# Reading a lysine-rich helical face with a nanobody

The most distinctive residue in this site is an aspartate. It sits on a helical surface crowded with lysines, a spot of negative charge in mostly positive surroundings. The protein is a DUF1492 domain-containing protein from Halanaerobiaceae, and the sequence below may be only one domain of it.

Target sequence: MTIKAGLDNSVFRFVEHELYNYQETIKDLKEINHDDIETKSSGNLLPYDRYSSNRSYPWGSSTEDCGIDLITNKIAYRMKRTIEAIGRAKKRLDDEKKELFRLKYQKGMSWQQITIEINISRRTYYRWRDEIVYITAEEMGLC

The binder is a nanobody, a single antibody domain that usually meets its target through three loops.

Starting nanobody: QVQLQESGGGLVQPGGSLRLSCAASGTDVDLNEMGWYRQAPGKERELVASITPFGTTDYAESVEGRFTISRDNVKNTLYLQMNSLKPEDTAMYYCRDEDTLSWGQGTQVTVSS

Folding the sequences together gives this model.
């Protein structure tokens, strides 16, 4: 197993993937909730993305409809837990690392652009990146 | 360009209430984590309350149970309801977008008998 920032390399890559997708995950979850499925805390959330947008679901009483609701509910809870974990991680960062988070994961800037923008070395960039990923992994329960 | 404009501050007696507003443009208060901070004279700026995109809130211990953070997605506005105000709450109050790291100009709250 290859170790990066004190993490298994696969864990590191997974956490970075979730960091890059943070705002899209928020948007996706809000669209599920915006369809106004406010029933019980167990929630009847729409299927996420696996059916493409060209399929409509008349919510019926079939056994398959019940199973779909359980799967959708599980997916939505995973998304919510991920968003909350990243949120907790961001609160642990000082402003310098929060700015790196924003420039890297939200604006998609390269290390070359970022080091110029916030006047840090390449070594500092990777050190702060690794800290962001490690803190996020901790909040996700992955280390 | 993100702009945050606070309003609703003023002078109030101890035990009174105020509601602060933060009108936002260039950002979406519904998609970003938002926060209220305050700074008393001679002190450092401190977090008072924050709210996540899905409504999870966090409060400084000194204001918990008295202050309530909320937002109105239609008006793109963040609120801080302040009840049971104490002289210790006297400060300049600032709105912050935690994702864009933007600050408002502040609104003064003064609690004086």

Residues in both chains are numbered sequentially as shown, not by an antibody scheme. The aspartate is target Asp95. Near it in the site are target Lys90, Lys91 and Lys98, while target Ile26, Leu29 and Ile83 provide oily surface beside target Lys27, Lys30 and Lys80.

Everything here, structures and verdicts on binding alike, came from computation; nothing was measured at the bench. Each step changed the reference, meaning the best design so far, and was compared with it.

## Phenylalanine 54 to leucine, with glutamate 98 to aspartate

My guess is that phenylalanine 54 to leucine, together with glutamate 98 to aspartate, strengthens binding, and the predicted gain was large. Both mutations were carried into the new reference.

The starting nanobody had no reliable modelled arrangement on the target, so there were no old contacts to compare. In the new model, binder Leu54, in the second loop, nestled against target Leu29, Lys80 and Ile83. Binder Asp98, in the third loop, formed a salt bridge with target Lys98. Oily contact and paired opposite charges plausibly both helped, but the step could not divide the credit between them.

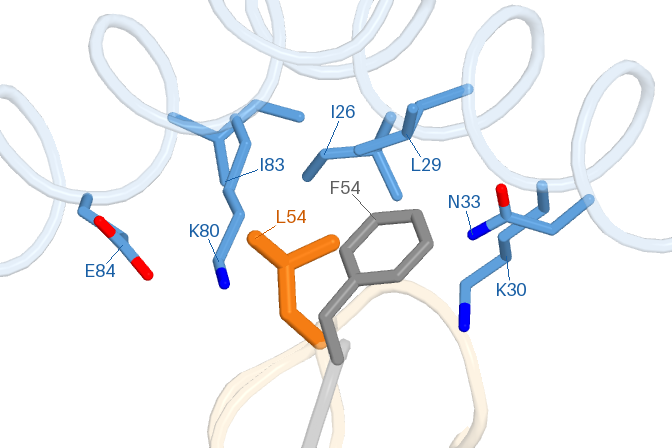
Close-up of phenylalanine 54 to leucine, with the old side chain in gray, the new one in orange and target Ile26, Leu29, Lys30, Asn33, Lys80, Ile83 and Glu84 in blue. These views use one predicted model apiece and draw its polar contacts as dashes; the description keeps to bonds found in a majority of the models.

## Proline 53 to tyrosine, with aspartate 99 to methionine

If I had to sum up proline 53 to tyrosine plus aspartate 99 to methionine in a word, it'd be worse, and much worse by prediction. The reference stayed as it was.

In the reference, binder Pro53 rested on target Ile26, and its backbone hydrogen-bonded to target Lys30. Binder Asp99, in the third loop, paired its negative charge with target Lys90. The double mutant had no trustworthy modelled pose, so its new contacts could not be read. Methionine carries no charge to offer Lys90, which may be part of the problem, but tyrosine 53 changed at the same time.

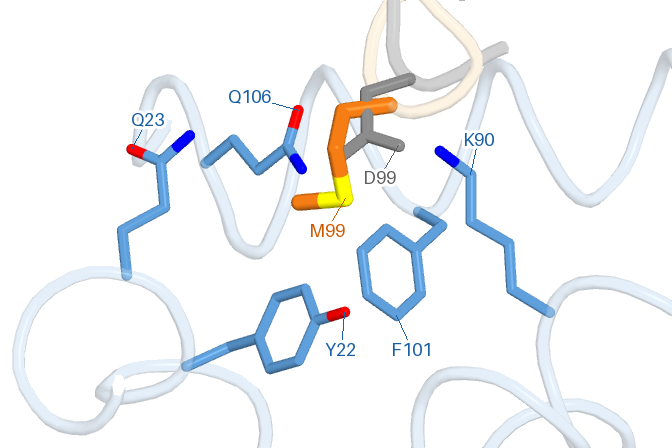
Close-up of aspartate 99 to methionine, with target Tyr22, Gln23, Lys90, Phe101 and Gln106.

## Arginine 96 to serine

The binder was altered by arginine 96 to serine. Its predicted grip on the target was thereby greatly loosened, and the mutation was dropped.

Binder Arg96, in the third loop, had made a salt bridge with target Asp95, despite lying close to the like charge of target Lys98. Serine made no lasting contact. Nearby, binder Asp98 lost its salt bridge with Lys98, and binder Leu101 lost its packing there. Serine is short and uncharged, so the likeliest reason is the loss of the partner for Asp95, with the neighboring contacts disturbed as well.

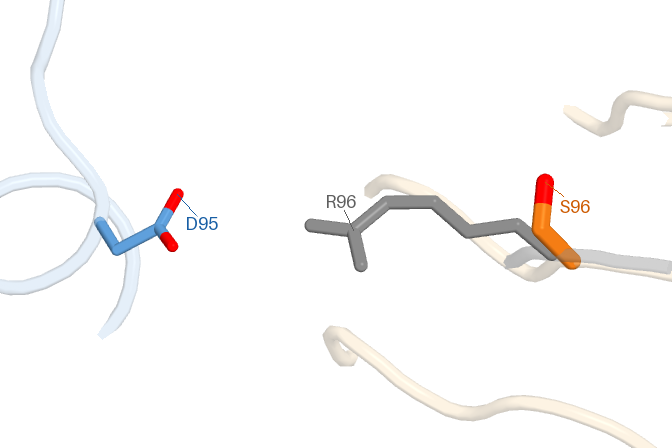
Close-up of arginine 96 to serine, with target Asp95.

## Leucine 101 to valine

My guess is that leucine 101 to valine strengthens binding, with a clear predicted improvement. Valine 101 joined the reference.

This residue sits near the end of the third loop. Leucine had packed against target Lys98 and Glu99; valine packed against Lys98 and Asp95 instead. Both side chains are oily, and valine is the smaller. It may simply have fitted this charged stretch better, though a swap of one neighbor for another is thin evidence for why.

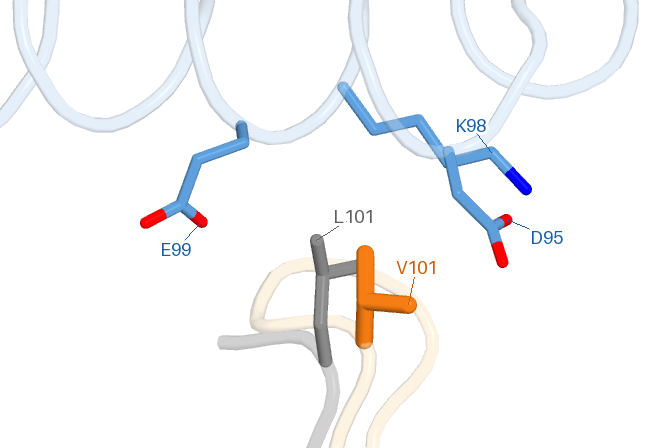
Close-up of leucine 101 to valine, with target Asp95, Lys98 and Glu99.

## Leucine 54 to phenylalanine

If I had to sum up leucine 54 to phenylalanine in a word, it'd be worse, with a large predicted drop. The reference kept leucine.

This time position 54 was tested alone. The phenylalanine ring still touched target Leu29 and Ile83, but the contact with target Lys80 was gone. Both residues are oily, so polarity was not the issue. The larger, flat ring probably suited this space less well than leucine's compact branched chain.

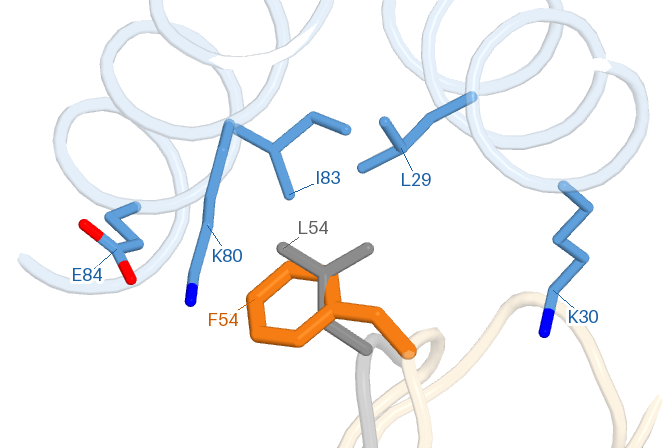
Close-up of leucine 54 to phenylalanine, with target Leu29, Lys30, Lys80, Ile83 and Glu84.

## Glutamate 33 to tryptophan, with aspartate 99 to tryptophan

The binder was altered by glutamate 33 to tryptophan and aspartate 99 to tryptophan. Its predicted grip on the target was thereby loosened by a wide margin, and neither mutation was kept.

Binder Glu33, in the first loop, had formed a salt bridge with target Lys91; its tryptophan replacement only packed there. Tryptophan 99 touched target Lys90, Phe101, Arg102 and Gln106, which is more surface than aspartate had covered, but it gave up the charge pairing with Lys90. Binder Asp98 shifted its salt bridge from Lys98 to Lys90, and binder Arg96 lost its bridge to Asp95. A plausible reading is that added ring contact did not repay the lost charge pairs. The two tryptophans were not separated.

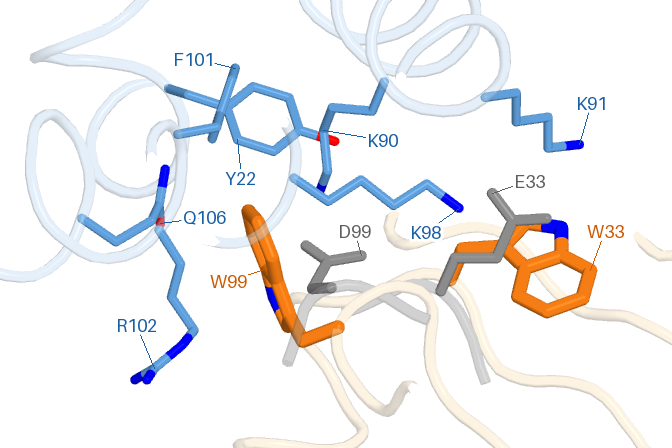
Close-up of glutamate 33 to tryptophan and aspartate 99 to tryptophan, with target Tyr22, Lys90, Lys91, Lys98, Phe101, Arg102 and Gln106.

## Proline 53 to aspartate, with arginine 96 to glycine

My guess is that proline 53 to aspartate, combined with arginine 96 to glycine, weakens binding, and the predicted loss was large. The reference was unchanged.

Proline had offered its contact with target Ile26 and a backbone hydrogen bond to target Lys30, while arginine had bridged to target Asp95. No dependable pose emerged for the pair, so the fate of each contact is unknown. Glycine has no side chain with which to answer Asp95, a likely handicap, but the share due to aspartate 53 cannot be told.

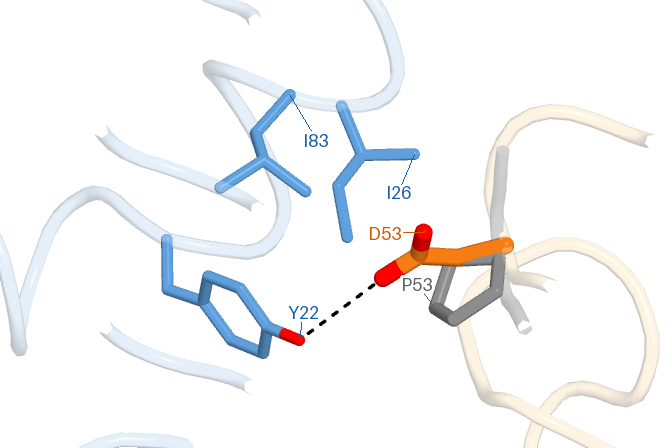
Close-up of proline 53 to aspartate, with target Tyr22, Ile26 and Ile83.

## Leucine 54 to phenylalanine, with threonine 100 to serine

If I had to sum up leucine 54 to phenylalanine with threonine 100 to serine in a word, it'd be worse, again by a large predicted margin. Both were discarded.

Phenylalanine 54 kept target Leu29 and picked up target Lys30, but lost Lys80 and Ile83. Binder residue 100, in the third loop, packed on target Arg102 both before and after the change. The ring's poorer fit at 54, already seen when that mutation was made alone, is the likelier cause; serine's own effect stayed hidden.

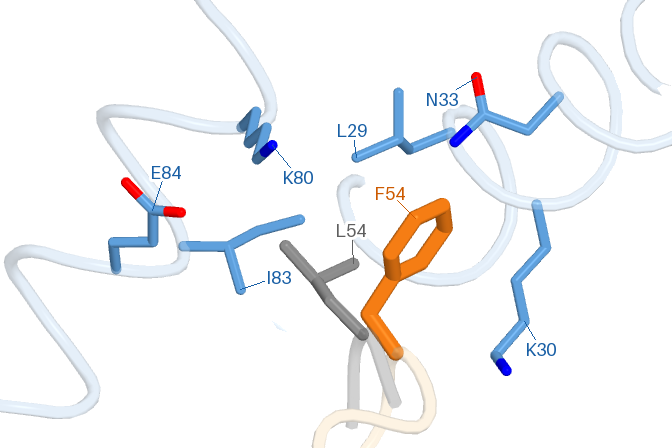
Close-up of leucine 54 to phenylalanine, with target Leu29, Lys30, Asn33, Lys80, Ile83 and Glu84.

## Proline 53 to alanine, with leucine 54 to alanine

The binder was altered by proline 53 to alanine and leucine 54 to alanine. Its predicted grip on the target was thereby much loosened, and the reference stood.

These neighbors in the second loop had covered target Ile26, Leu29, Lys80 and Ile83 between them. The alanine pair gave no pose firm enough to read. Alanine is oily but small, so it probably offered too little surface here. Whether one position mattered more than the other was left open.

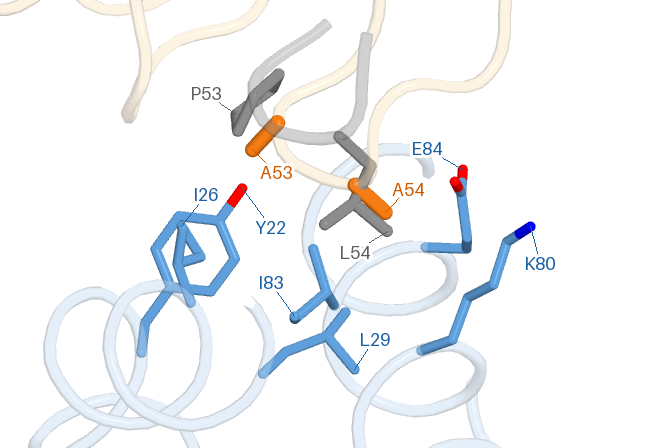
Close-up of proline 53 to alanine and leucine 54 to alanine, with target Tyr22, Ile26, Leu29, Lys80, Ile83 and Glu84.

## Leucine 54 to asparagine

My guess is that leucine 54 to asparagine weakens binding, with another large predicted loss. Leucine remained in the reference.

Asparagine is close to leucine in size but polar. Leucine had packed on target Leu29, Lys80 and Ile83; with asparagine, the model no longer settled on a credible pose. Since this was the only mutation, the likely culprit is a polar group placed against oily Leu29 and Ile83.

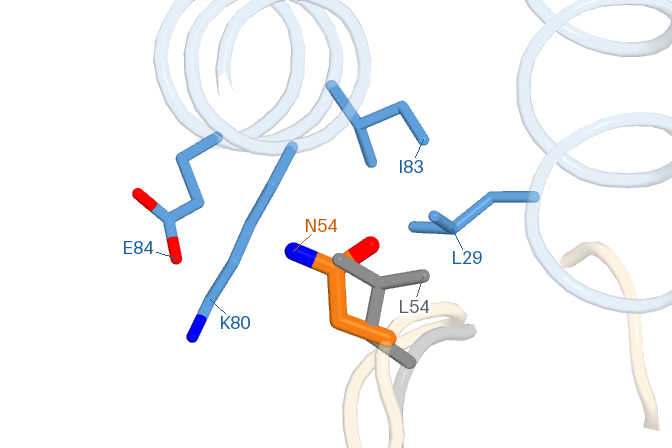
Close-up of leucine 54 to asparagine, with target Leu29, Lys80, Ile83 and Glu84.

## Proline 53 to serine, with valine 101 to leucine

If I had to sum up proline 53 to serine plus valine 101 to leucine in a word, it'd be worse, and strongly so in the prediction. Neither was adopted.

The contacts looked healthy. Serine 53 still touched target Ile26, and its backbone still hydrogen-bonded to target Lys30. Leucine 101 kept target Asp95 and Lys98 and added Glu99, while the backbone of binder Asp30 gained a hydrogen bond to Lys30. Nothing in this list explains the size of the drop. Going from leucine to valine at 101 had earlier been a predicted gain, so the reversal may have contributed.

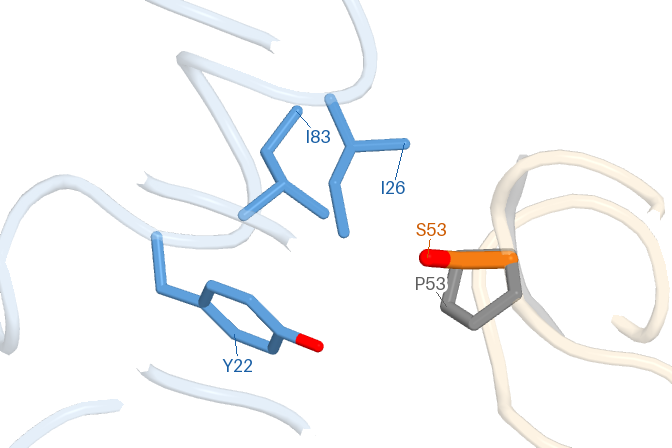
Close-up of proline 53 to serine, with target Tyr22, Ile26 and Ile83.

## Leucine 31 to lysine

The binder was altered by leucine 31 to lysine. Its predicted grip on the target was thereby loosened, by a large amount, and leucine was retained.

Binder Leu31, in the first loop, had lain across target Gln23, Ile26 and Lys27. Lysine made only fleeting contact with Ile26 and Lys30. Binder Asp30 lost its packing on Lys30 but gained a backbone hydrogen bond to it. The probable trouble was charge: a positive side chain had been brought to a patch that already held Lys27 and Lys30.

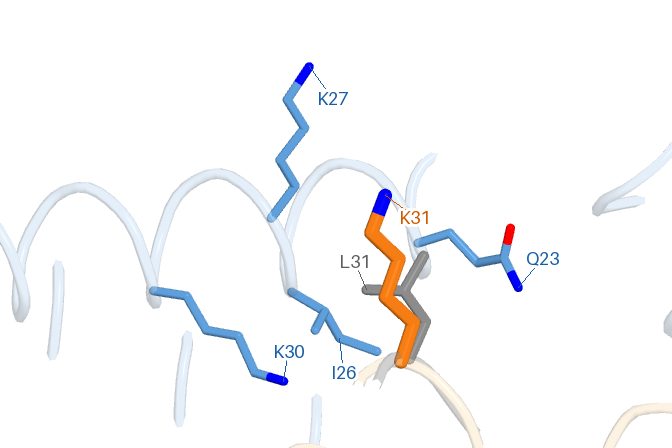
Close-up of leucine 31 to lysine, with target Gln23, Ile26, Lys27 and Lys30.

## Leucine 31 to methionine, with threonine 100 to glutamine

My guess is that leucine 31 to methionine, joined by threonine 100 to glutamine, strengthens binding, a clear predicted gain. Both entered the reference.

Methionine 31 kept target Ile26 and Lys27 and exchanged Gln23 for Lys30. Glutamine 100 grazed target Glu99, Arg102 and Gln106, where threonine had packed on Arg102. Binder Asp98 also gained packing on Lys98, while Asp30 lost its packing on Lys30. Methionine's long, flexible, oily chain may have suited the first-loop patch, but the pair was never split.

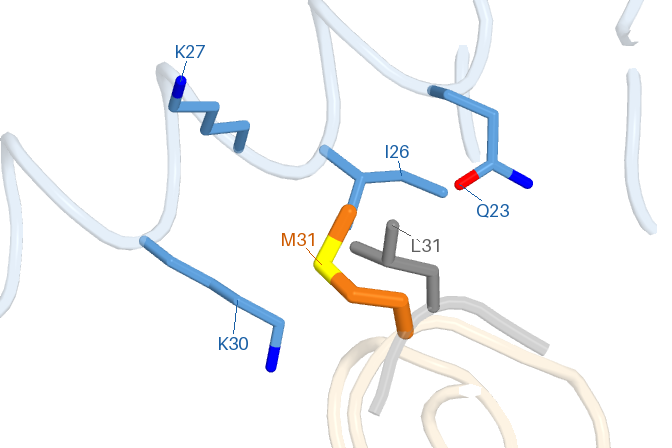
Close-up of leucine 31 to methionine, with target Gln23, Ile26, Lys27 and Lys30.

## Aspartate 99 to tyrosine

If I had to sum up aspartate 99 to tyrosine in a word, it'd be worse, with a large predicted fall. Aspartate stayed.

Tyrosine found plenty to touch: target Tyr22, Gln23 and Gln106, with a hydrogen bond to Gln106. The backbone of binder Asp30 also gained a hydrogen bond to target Lys30. What disappeared was the salt bridge with target Lys90. With no other mutation present, that lost charge pair is the most natural explanation.

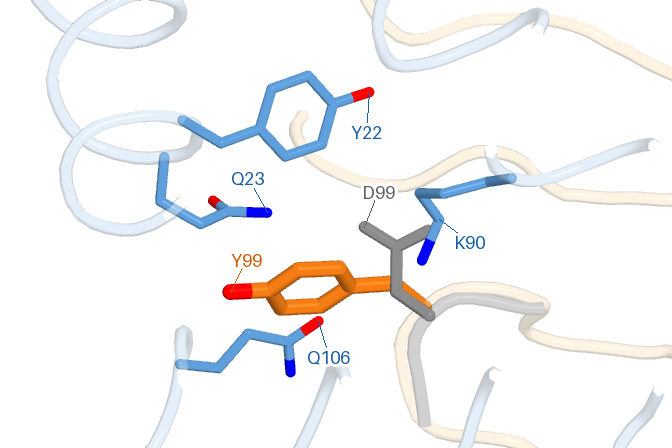
Close-up of aspartate 99 to tyrosine, with target Tyr22, Gln23, Lys90 and Gln106.

## Aspartate 30 to leucine, with valine 101 to leucine

The binder was altered by aspartate 30 to leucine and valine 101 to leucine. Its predicted grip on the target was thereby loosened considerably, and the reference did not move.

Binder Asp30, in the first loop, had formed a salt bridge with target Lys30. Leucine could not, though its backbone made a hydrogen bond there. Leucine 101 traded target Asp95 for Glu99, and binder Asp98 lost its packing on Lys98. Losing an acid opposite a lysine probably hurt, but the change at 101 clouds the verdict.

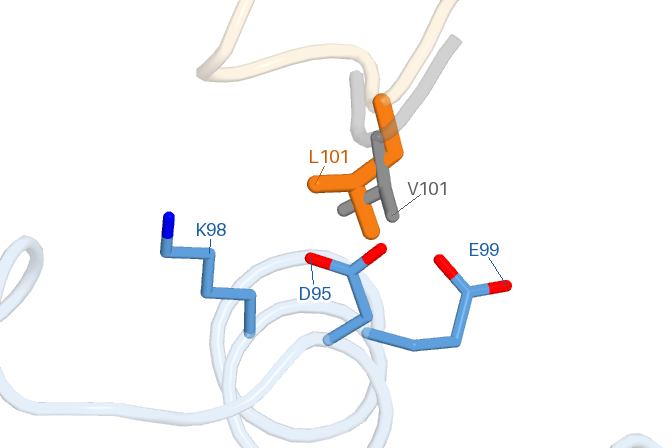
Close-up of valine 101 to leucine, with target Asp95, Lys98 and Glu99.

## Methionine 31 to leucine, with valine 101 to leucine

My guess is that methionine 31 to leucine, paired with valine 101 to leucine, weakens binding, by a large predicted margin. Both were rejected.

Leucine 31 touched the same target residues as methionine: Ile26, Lys27 and Lys30. Leucine 101 again lost Asp95 and gained Glu99. Binder Arg96 lost its salt bridge with Asp95, and Asp98 its packing on Lys98, outweighing on paper a new hydrogen bond from binder Asn32 to target Gln23. The bulkier leucine at 101 may have disturbed the third loop, though the pairing prevents a firm assignment.

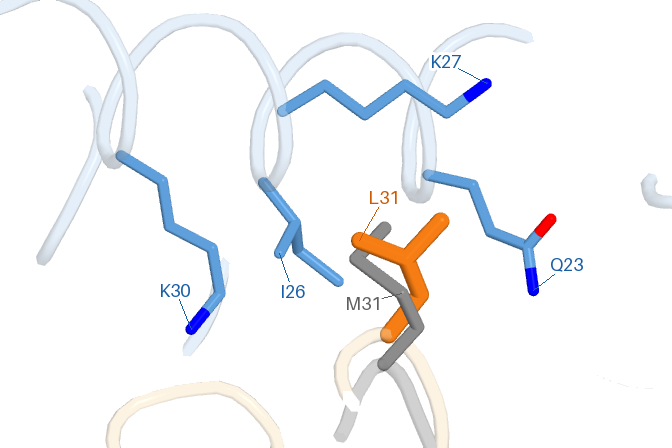
Close-up of methionine 31 to leucine, with target Gln23, Ile26, Lys27 and Lys30.

## Methionine 31 to leucine, with glutamate 33 to glycine

If I had to sum up methionine 31 to leucine with glutamate 33 to glycine in a word, it'd be worse, and by a large predicted amount. Neither was carried forward.

Leucine 31 held target Ile26 and Lys27 but not Lys30. Glycine 33 made no stable contact, ending the salt bridge with target Lys91. Binder Asp98 lost both its packing and its salt bridge at Lys98, while Asn32 gained a hydrogen bond to Gln23. The missing acid at 33 is a reasonable suspect, but not a proven one.

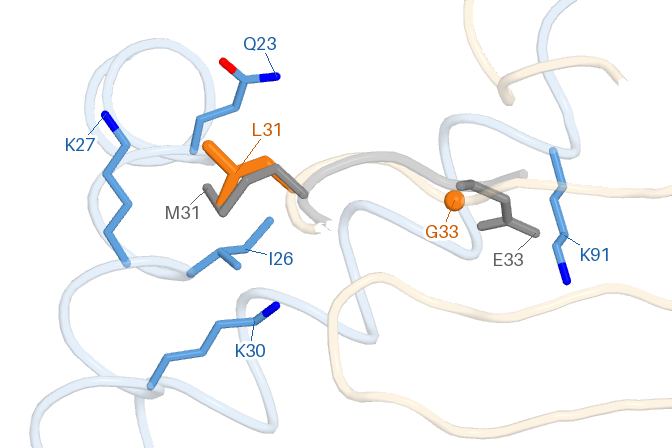
Close-up of methionine 31 to leucine and glutamate 33 to glycine, with target Gln23, Ile26, Lys27, Lys30 and Lys91.

## The best design

The best design was the reference set by methionine 31 and glutamine 100, which also carried leucine 54, aspartate 98 and valine 101. It was predicted to bind far better than the starting nanobody, with a confidently modelled interface.

Final nanobody: QVQLQESGGGLVQPGGSLRLSCAASGTDVDMNEMGWYRQAPGKERELVASITPLGTTDYAESVEGRFTISRDNVKNTLYLQMNSLKPEDTAMYYCRDDDQVSWGQGTQVTVSS

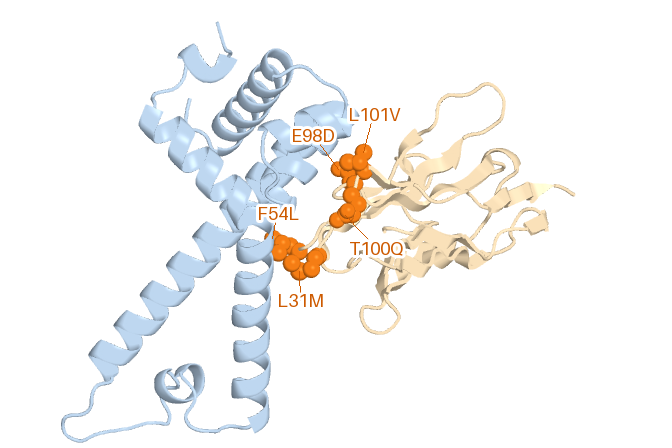
The whole final complex, with the target in pale blue, the binder in pale orange and the side chains that differ from the start as orange spheres.

## What this target wants from a binder

The predictions favored a binder that met the lysines with acids, the lone aspartate with a base, and the oily patches with side chains of the right size.

Binder position 99 wanted aspartate, facing target Lys90. Tyrosine failed there alone, and methionine and tryptophan failed in pairs, so extra contact was no substitute for charge. Acids at 30, 33 and 98 faced target Lys30, Lys91 and Lys98. Their case is softer, because 30 and 33 were changed only alongside other residues and aspartate 98 arrived with leucine 54. At 96, arginine answered target Asp95; serine alone was much worse, and glycine did badly in company.

Position 54 wanted leucine against target Leu29, Lys80 and Ile83. Phenylalanine and asparagine each failed alone, and alanine failed alongside a change at 53. At 101, valine beat leucine in the one clean comparison. Position 31 favored an oily chain over lysine, but methionine's edge over leucine was never isolated. Proline 53 is worth keeping as a precaution, since every replacement came with a second mutation. Glutamine 100 remains unproven by itself.

The predictions advise against placing a positive charge beside target Lys27 and Lys30, giving up an acid for an aromatic ring at 99, or putting a polar or oversized side chain at 54. They also teach caution: a design can keep most of its visible contacts and still be predicted to bind much worse.